The target is an archemetzincin from Chloroflexota, a member of a family of zinc proteases, and the sequence used may be just one domain. Its site comprises an exposed strand, nearby helices and several loops, against which lies a minibinder of 66 residues. All structures and effects here are computed predictions, unconfirmed by experiment.

Target: MKIVLIPLGNIDSEIIEELRNKVKAIFHCPVEMETGFSDLAQAYNRQREQYLASELLVILNAGKKGENERVVGIADVDLYAPGLNFVFGEADIRSGTAIISLCRLRQEYYGLPPDKNLFLIRAIKEIVHELGHTFGLGHCSDSKCVMHFSNSLADTDWKEVNFCPKCCPKMEFVI

Starting binder: EEYERYPSDMSFAGAPLAGAPVWFNGRWVPFAEITDEELEEALQSDELDPHFKRAIAKALARRKAQ

In silico complex, binder last:
Amino acid sequence: MKIVLIPLGNIDSEIIEELRNKVKAIFHCPVEMETGFSDLAQAYNRQREQYLASELLVILNAGKKGENERVVGIADVDLYAPGLNFVFGEADIRSGTAIISLCRLRQEYYGLPPDKNLFLIRAIKEIVHELGHTFGLGHCSDSKCVMHFSNSLADTDWKEVNFCPKCCPKMEFVI
Amino acid sequence: EEYERYPSDMSFAGAPLAGAPVWFNGRWVPFAEITDEELEEALQSDELDPHFKRAIAKALARRKAQ
């Protein structure tokens, strides 16, 4: 099994490399970076000033090369899904594709002092969460589990990066 | 074609998210400007995600407790 990180738009390569190393350490599998996509216009909603996450998943899935591969798009634009104000990310189990957005994970988005360590921890949690979905996991009721649904950034900060004892065995069947 | 999506979503009331605008009835609006009646009406909507409805219900309960 291989994980591929794909930048969507202009993403700092140092950030992608730091994420790649952490994801590799968590999943114990090859994690690669590939050439990204710069044109996201088909996903943009002018009225919302947001990008529809499912359309970005379509873009990613069109470039997917194999079934034993999981793809995570890394965006830095604001995402939404129907019926929600925004999303931190979204996954498609059938295609093994996921997307996360960095923009709402930064302190600066909220007018607060920068905190790179907190930003990276939040991004890793979102990547792990969405990858869990691509392996068939649903949301978990344990508020400390990475698979817990985050209604807010506070929920993300409260949960851990790890799968709980109930979710962890389900990952072993996939991997 | 149908596929499973698992969005991660928002807060009405967490720091530092307090006072952040929400996408509501086709516009970005401060949460404080949304009336209790509008929130109660939204709870009856089939267009909103169940996770968002739970957040609305929690926020409405907090308002009524004040």
């Amino acid at each position: 099994m291989k994980i591929v990180l794909i930048p969507l738009g202009n993403i700092d390569s140092e950030i992608i490399e730091e994420l790649r190393n952490k994801v590799k350490a968590i999943f114990h599998c090859p994690v690669e970076m590939e050439t990204g996509f710069s044109d996201l216009a088909q996903a943009y909603n002018r009225q919302r000033e947001q990008y529809l996450a499912s359309e970005l998943l379509v873009i990613l899935n069109a470039g997917k090369k194999g079934e034993n591969e999981r793809v995570v798009g890394i965006a830095d634009v604001d995402l939404y899904a129907p019926g929600l104000n925004f999303v931190f990310g979204e996954a498609d189990i059938r295609s093994g594709t996921a997307i996360i957005s960095l923009c709402r994970l930064r302190q600066e988005y909220y007018g607060l002092p920068p905190d790179k360590n907190l930003f990276l921890i939040r991004a890793i949690k979102e990547i792990v969460h969405e990858l869990g979905h691509t392996f068939g996991l649903g949301h978990c009721s344990d508020s400390k589990c990475v698979m817990h649904f985050s209604n807010s950034l506070a929920d993300t900060d409260w949960k851990e990066v790890n799968f709980c004892p109930k979710c962890c065995p389900k990952m072993e069947f996939v991997i | 074609e149908e596929y499973e999506r698992y969005p991660s979503d928002m807060s009405f009331a967490g720091a530092p998210l307090a006072g952040a605008p929400v996408w509501f009835n086709g516009r970005w609006v401060p949460f404080a400007e949304i009336t209790d009646e509008e929130l109660e009406e939204a709870l009856q909507s089939d267009e909103l995600d169940p996770h968002f409805k739970r957040a609305i219900a929690k926020a409405l309960a907090r308002r009524k407790a004040q």

Mutations always refer to the binder. Each mutant is made from and compared with the current lead, initially the starting binder.

What does D9→Y do to a loop aspartate that only grazes the target around F86 and F149?

Result: Predicted binding is about the same, and the lead stays. The tyrosine packs against target L84 and F149, but these contacts bring no clear advantage.

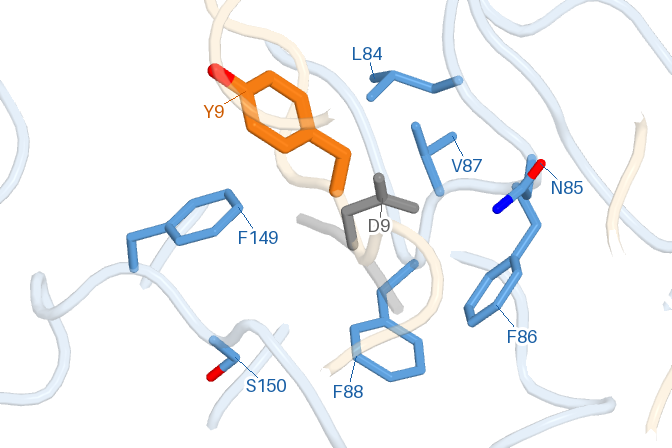
D9→Y near target L84, F86 and F149, with the old side chain gray, the new one orange and target residues blue. The close-ups each come from a single predicted structure, whose polar contacts are dashed; the text counts only contacts that most of the models share.

How do E4→Q, P7→F, S8→G and S11→N fare together? E4 skims target D92, P7 rests on target L84 and V87, S8 hydrogen-bonds to target F88, G89 and E130, and S11 pairs backbones with target N151.

Result: The mutant is expected to bind about as well, and is set aside. The bonds from positions 8 and 11 disappear, while N11 meets target F88. The contacts do not explain why the losses cost so little.

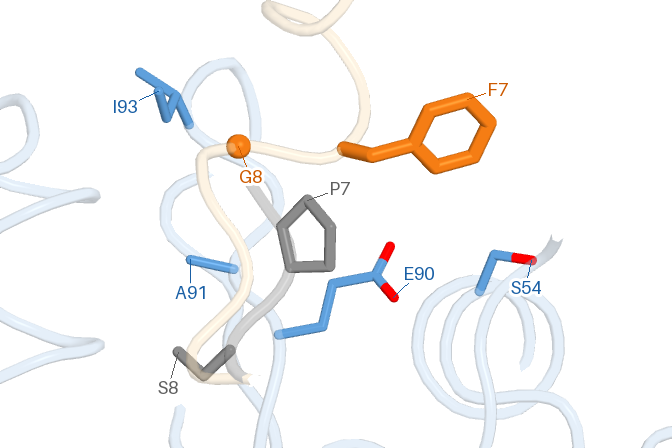
P7→F and S8→G near target E90, A91 and I93, with the old binder overlaid on the new pose.

What about M10→G with W23→Y? Loop residue M10 brushes target F86 and S150, while strand residue W23 lies against target Q47, R48 and N85.

Result: Expected binding is essentially unchanged, so neither is kept. G10 has no lasting contact. Y23 retains the packing on target R48 and a backbone bond to N85, and hydrogen-bonds to Q47.

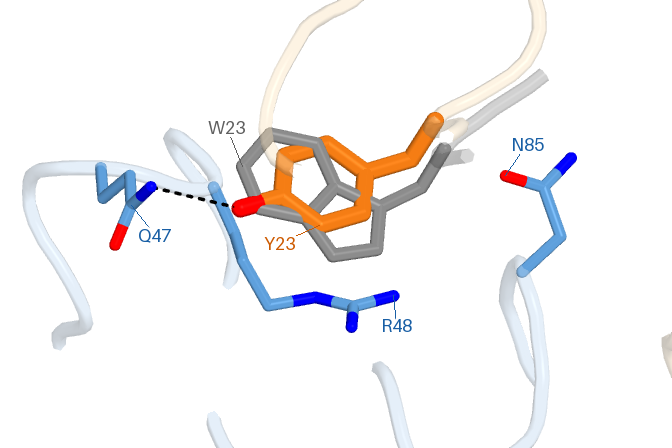
W23→Y beside target Q47, R48 and N85.

Suppose we combine R5→Y, M10→F, W28→F and E47→Q? R5 packs against target E90, and W28 meets target Q50 and bonds to the backbone of target R48. M10 and E47 make only glancing contact.

Result: This is expected to be a weaker binder, with no reliable placement on the target. Phenylalanine lacks tryptophan's hydrogen-bond donor, which may matter, but no mutation can be singled out.

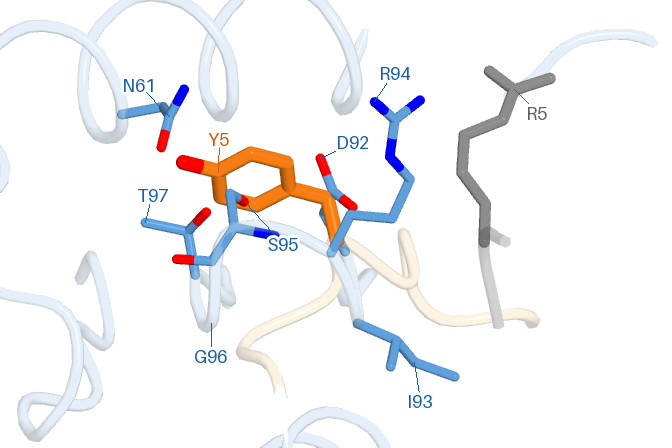
R5→Y near target D92, I93 and R94, with the mutant overlaid on the earlier pose.

What follows from E2→R, Y6→Q, D49→L and F52→I? E2 grazes target R94, and Y6 rests on target I93 and H133. D49 pairs backbones with target G83 and touches L84, while F52 lies on target N85.

Result: A much weaker binder is expected, and its position is uncertain. Removing aromatic rings from separate patches could be responsible, as could placing a positive charge near target R94.

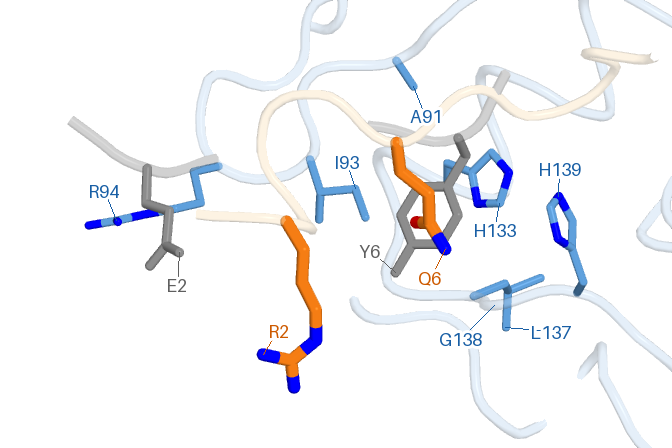
Y6→Q and E2→R near target I93, R94 and H133.

How does the binder respond to E4→N, Y6→K, S8→P and M10→Y? Y6 and S8 supply the strand's ring packing and hydrogen bonds, whereas E4 and M10 hardly reach the target.

Result: Predicted binding stays level, and the lead is retained. The binder shifts, with K6 out of steady contact and Y10 against target L153. This different arrangement says little about what the original one tolerates.

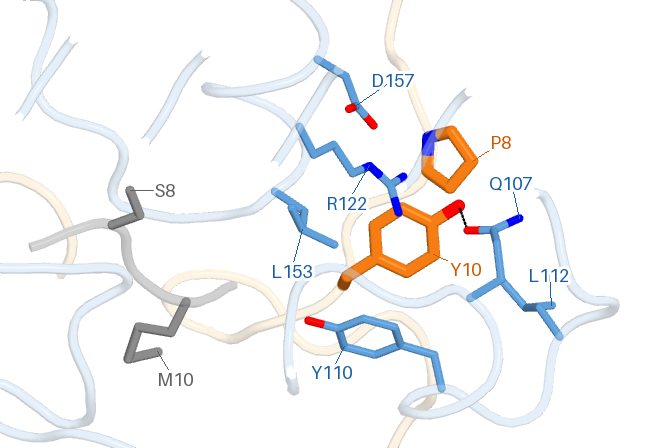
M10→Y and S8→P near target Y110, L112 and L153, with the old binder overlaid on the new pose.

Where do E2→Y and W23→H take us? E2 lies at the edge of target R94, and W23 covers target Q47, R48 and N85.

Result: The mutant is expected to be a far weaker binder, with no dependable pose. Histidine may be too small and polar for a patch that accepts tryptophan or tyrosine, though losing E2's charge could also contribute.

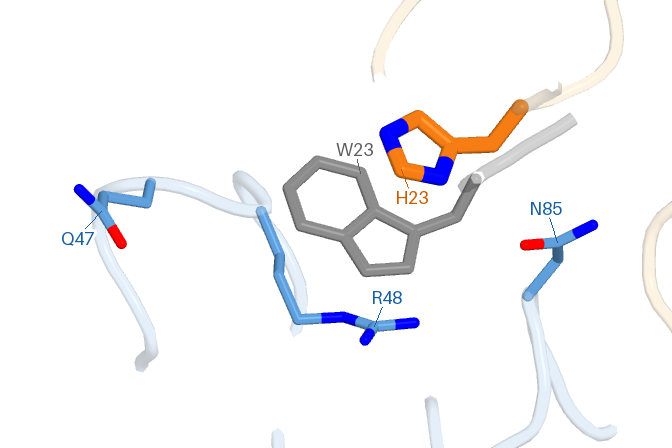
W23→H beside target Q47, R48 and N85.

What does M10→G do alone, removing a side chain that skirts target F86 and S150?

Result: It is expected to be a stronger binder and becomes the current lead. G10 still makes only faint contact, but binder V22 now packs on target N85. Glycine may let the loop settle more comfortably, and W23→Y may have masked that benefit earlier.

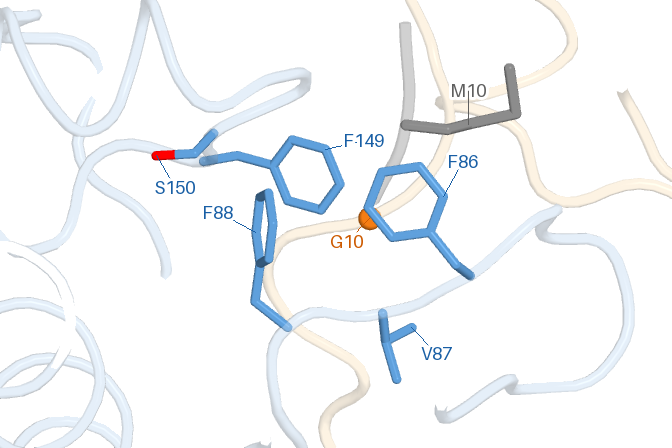
M10→G near target F86, F88 and S150, with the old binder overlaid on the new pose.

What happens with D9→Y, S11→G, A18→F and A20→I? In the current lead, D9 touches target H129 and sits near the like-charged E130. S11 grazes target N151, and neither alanine makes steady contact.

Result: We have a new lead, expected to be a stronger binder. Y9 packs on target L84, F86 and F149, and G11 pairs backbones with target N151. F18 reaches target Y110 and L112, and I20 meets target Y109. Added hydrophobic burial and relief of charge repulsion are plausible causes, but the credit is shared, especially as D9→Y alone was neutral in the starting binder.

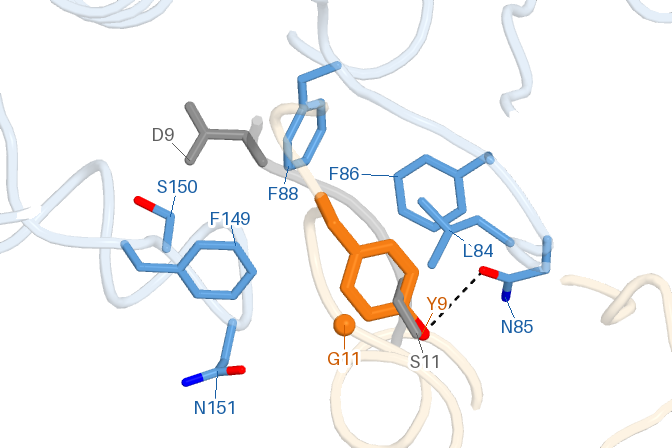
D9→Y and S11→G near target L84, F86, F149 and N151.

What of A13→D with D49→H? Helix residue A13 has no regular partner, while D49 holds target G83 through its backbone and packs on L84.

Result: No real change in binding is expected, and the pair is dropped. D13 finds no partner either. H49 preserves the old contacts, as a backbone bond can survive a side-chain swap.

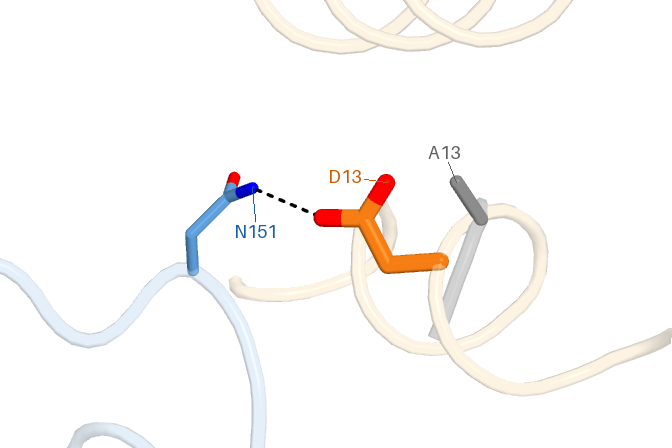
A13→D near target N151.

How do Y6→E and E47→L compare? Y6 pairs backbones with target A91 and packs on I93 and H133, while E47 only brushes target G83.

Result: Expect a much weaker binder, with no trustworthy pose. Glutamate probably suits the surface beneath the tyrosine ring poorly, although E47→L may share the blame.

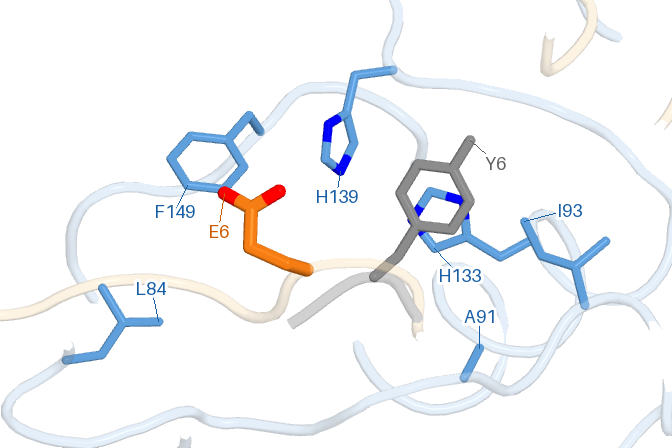
Y6→E near target A91, I93 and H133.

Next, what about E2→A and D49→E? E2 sits loosely by target R94, and D49 lies against target G83 and L84.

Result: This mutant is expected to be a substantially weaker binder. Both positions keep their contacts and binder F52 gains target L84, but binder G11 loses its bond to target N151. These small differences do not account for so large a fall.

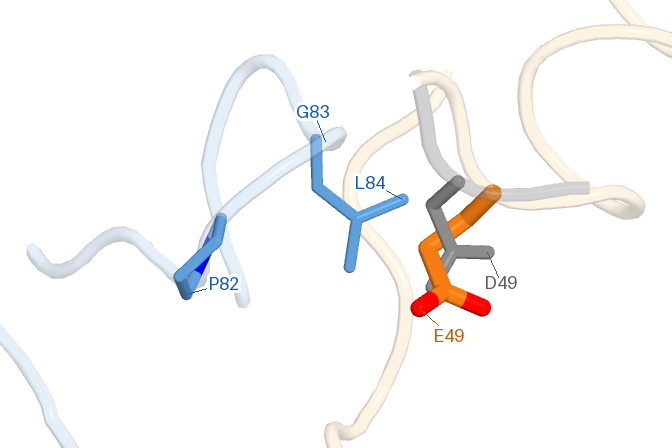
D49→E beside target P82, G83 and L84.

What do R5→K and D49→L bring? R5 now packs on target S54 and E90 and forms a salt bridge with D92, while D49 holds the target's G83 loop.

Result: A far weaker binder is expected, without a convincing placement. Lysine keeps the charge but lacks arginine's broad bonding group. However, both mutants carrying L49 fare badly, so leucine is equally suspect.

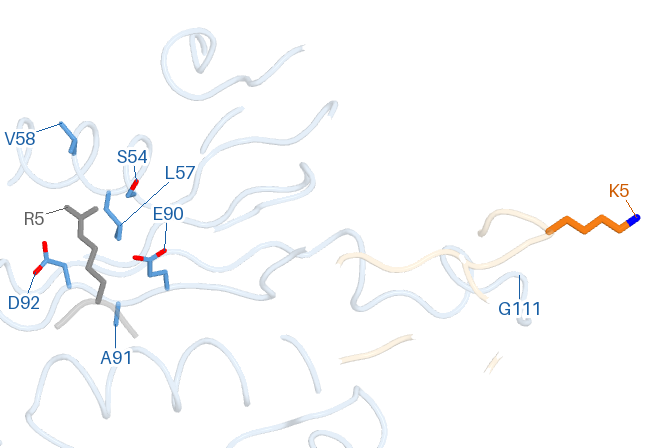
R5→K near target S54, E90 and D92, with the mutant overlaid on the earlier pose.

How about V22→A with E47→Q? Strand residue V22 packs on target N85, and E47 skims target G83.

Result: It is expected to be a weaker binder. A22 scarcely reaches target N85, while Q47 remains peripheral. Lost packing is a likely cause, though every mutant replacing E47 has also fallen back.

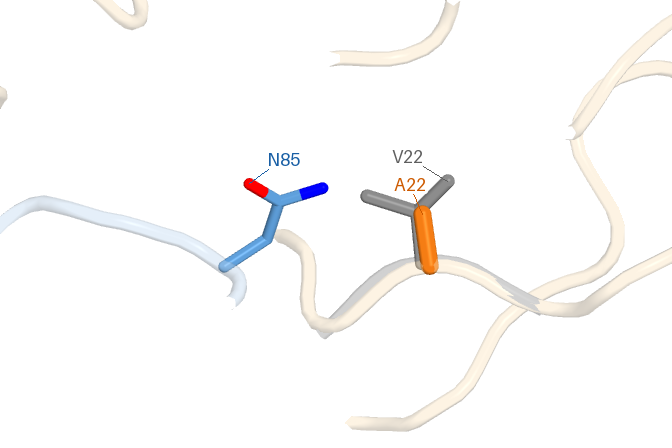
V22→A beside target N85.

What comes of A13→D with P16→V, at helix positions that both lack steady target contact in the current lead?

Result: The pair is expected to give a stronger binder and is carried forward. D13 touches target S152, while V16 stays clear. Binder R5, P7 and Y9 gain packing on target D92, E90 and N85 respectively, and S8 loses its packing on target F88. Since A13→D brought no gain with D49→H, replacing the proline may help reseat the binder.

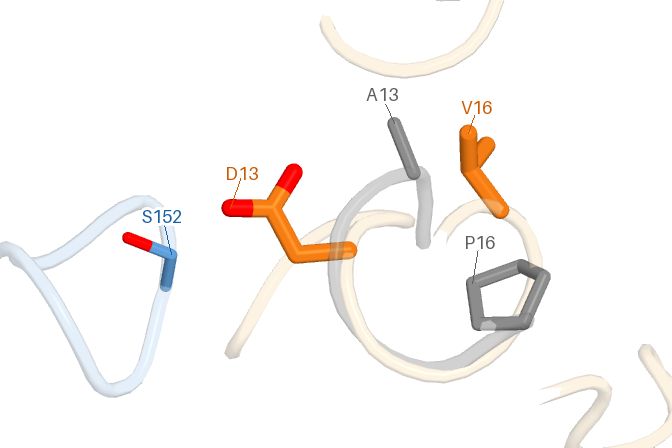
A13→D and P16→V near target S152, with the old binder overlaid on the new pose.

What do F12→M and D49→H do together? Helix residue F12 grazes target N85 and N151, and D49 contacts target G83 and L84.

Result: This is expected to be a stronger binder and takes the lead. M12 has no steady contact, and H49 keeps the aspartate's contacts. Binder F52 gains target L84, while G10 loses a backbone bond to target S152. The contacts offer no clear explanation, and neither mutation is isolated.

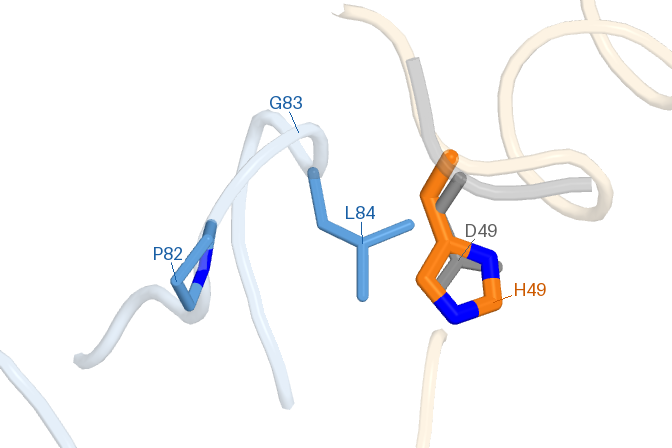
D49→H beside target P82, G83 and L84.

That mutant is the best overall, expected to be a far stronger binder than the start, with a confidently modelled interface. It carries D9→Y, M10→G, S11→G, F12→M, A13→D, P16→V, A18→F, A20→I and D49→H.

Final binder: EEYERYPSYGGMDGAVLFGIPVWFNGRWVPFAEITDEELEEALQSDELHPHFKRAIAKALARRKAQ

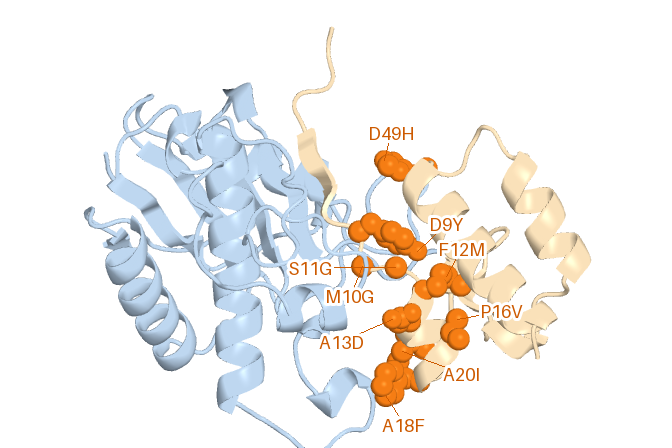
The whole final complex, with the target pale blue, the binder pale orange and side chains that differ from the start as orange spheres.

So what does this target want? The predictions favor a binder strand pairing with target F88, G89 and A91. Along it, R5 offers a positive charge to target D92, Y6 lays a ring on target I93 and H133, and S8 bonds to target E130. Next come aromatic Y9, against target L84 and F86, and glycine at 10, the only mutation to help on its own.

Further out, the predictions favor hydrophobic F18 and I20 at target Y109 to L112, V22 on target N85, and large rings at 23 and 28 over target Q47 to Q50. Binder H49 pairs backbones with target G83, while H51 and F52 cover target F149 and L84.

The changes to avoid are glutamine or glutamate at binder position 6, histidine at 23, leucine or glutamate at 49, and replacing E2, R5, V22, W28, E47 or F52. Each appears only in combination with other mutations, so these warnings remain inferences.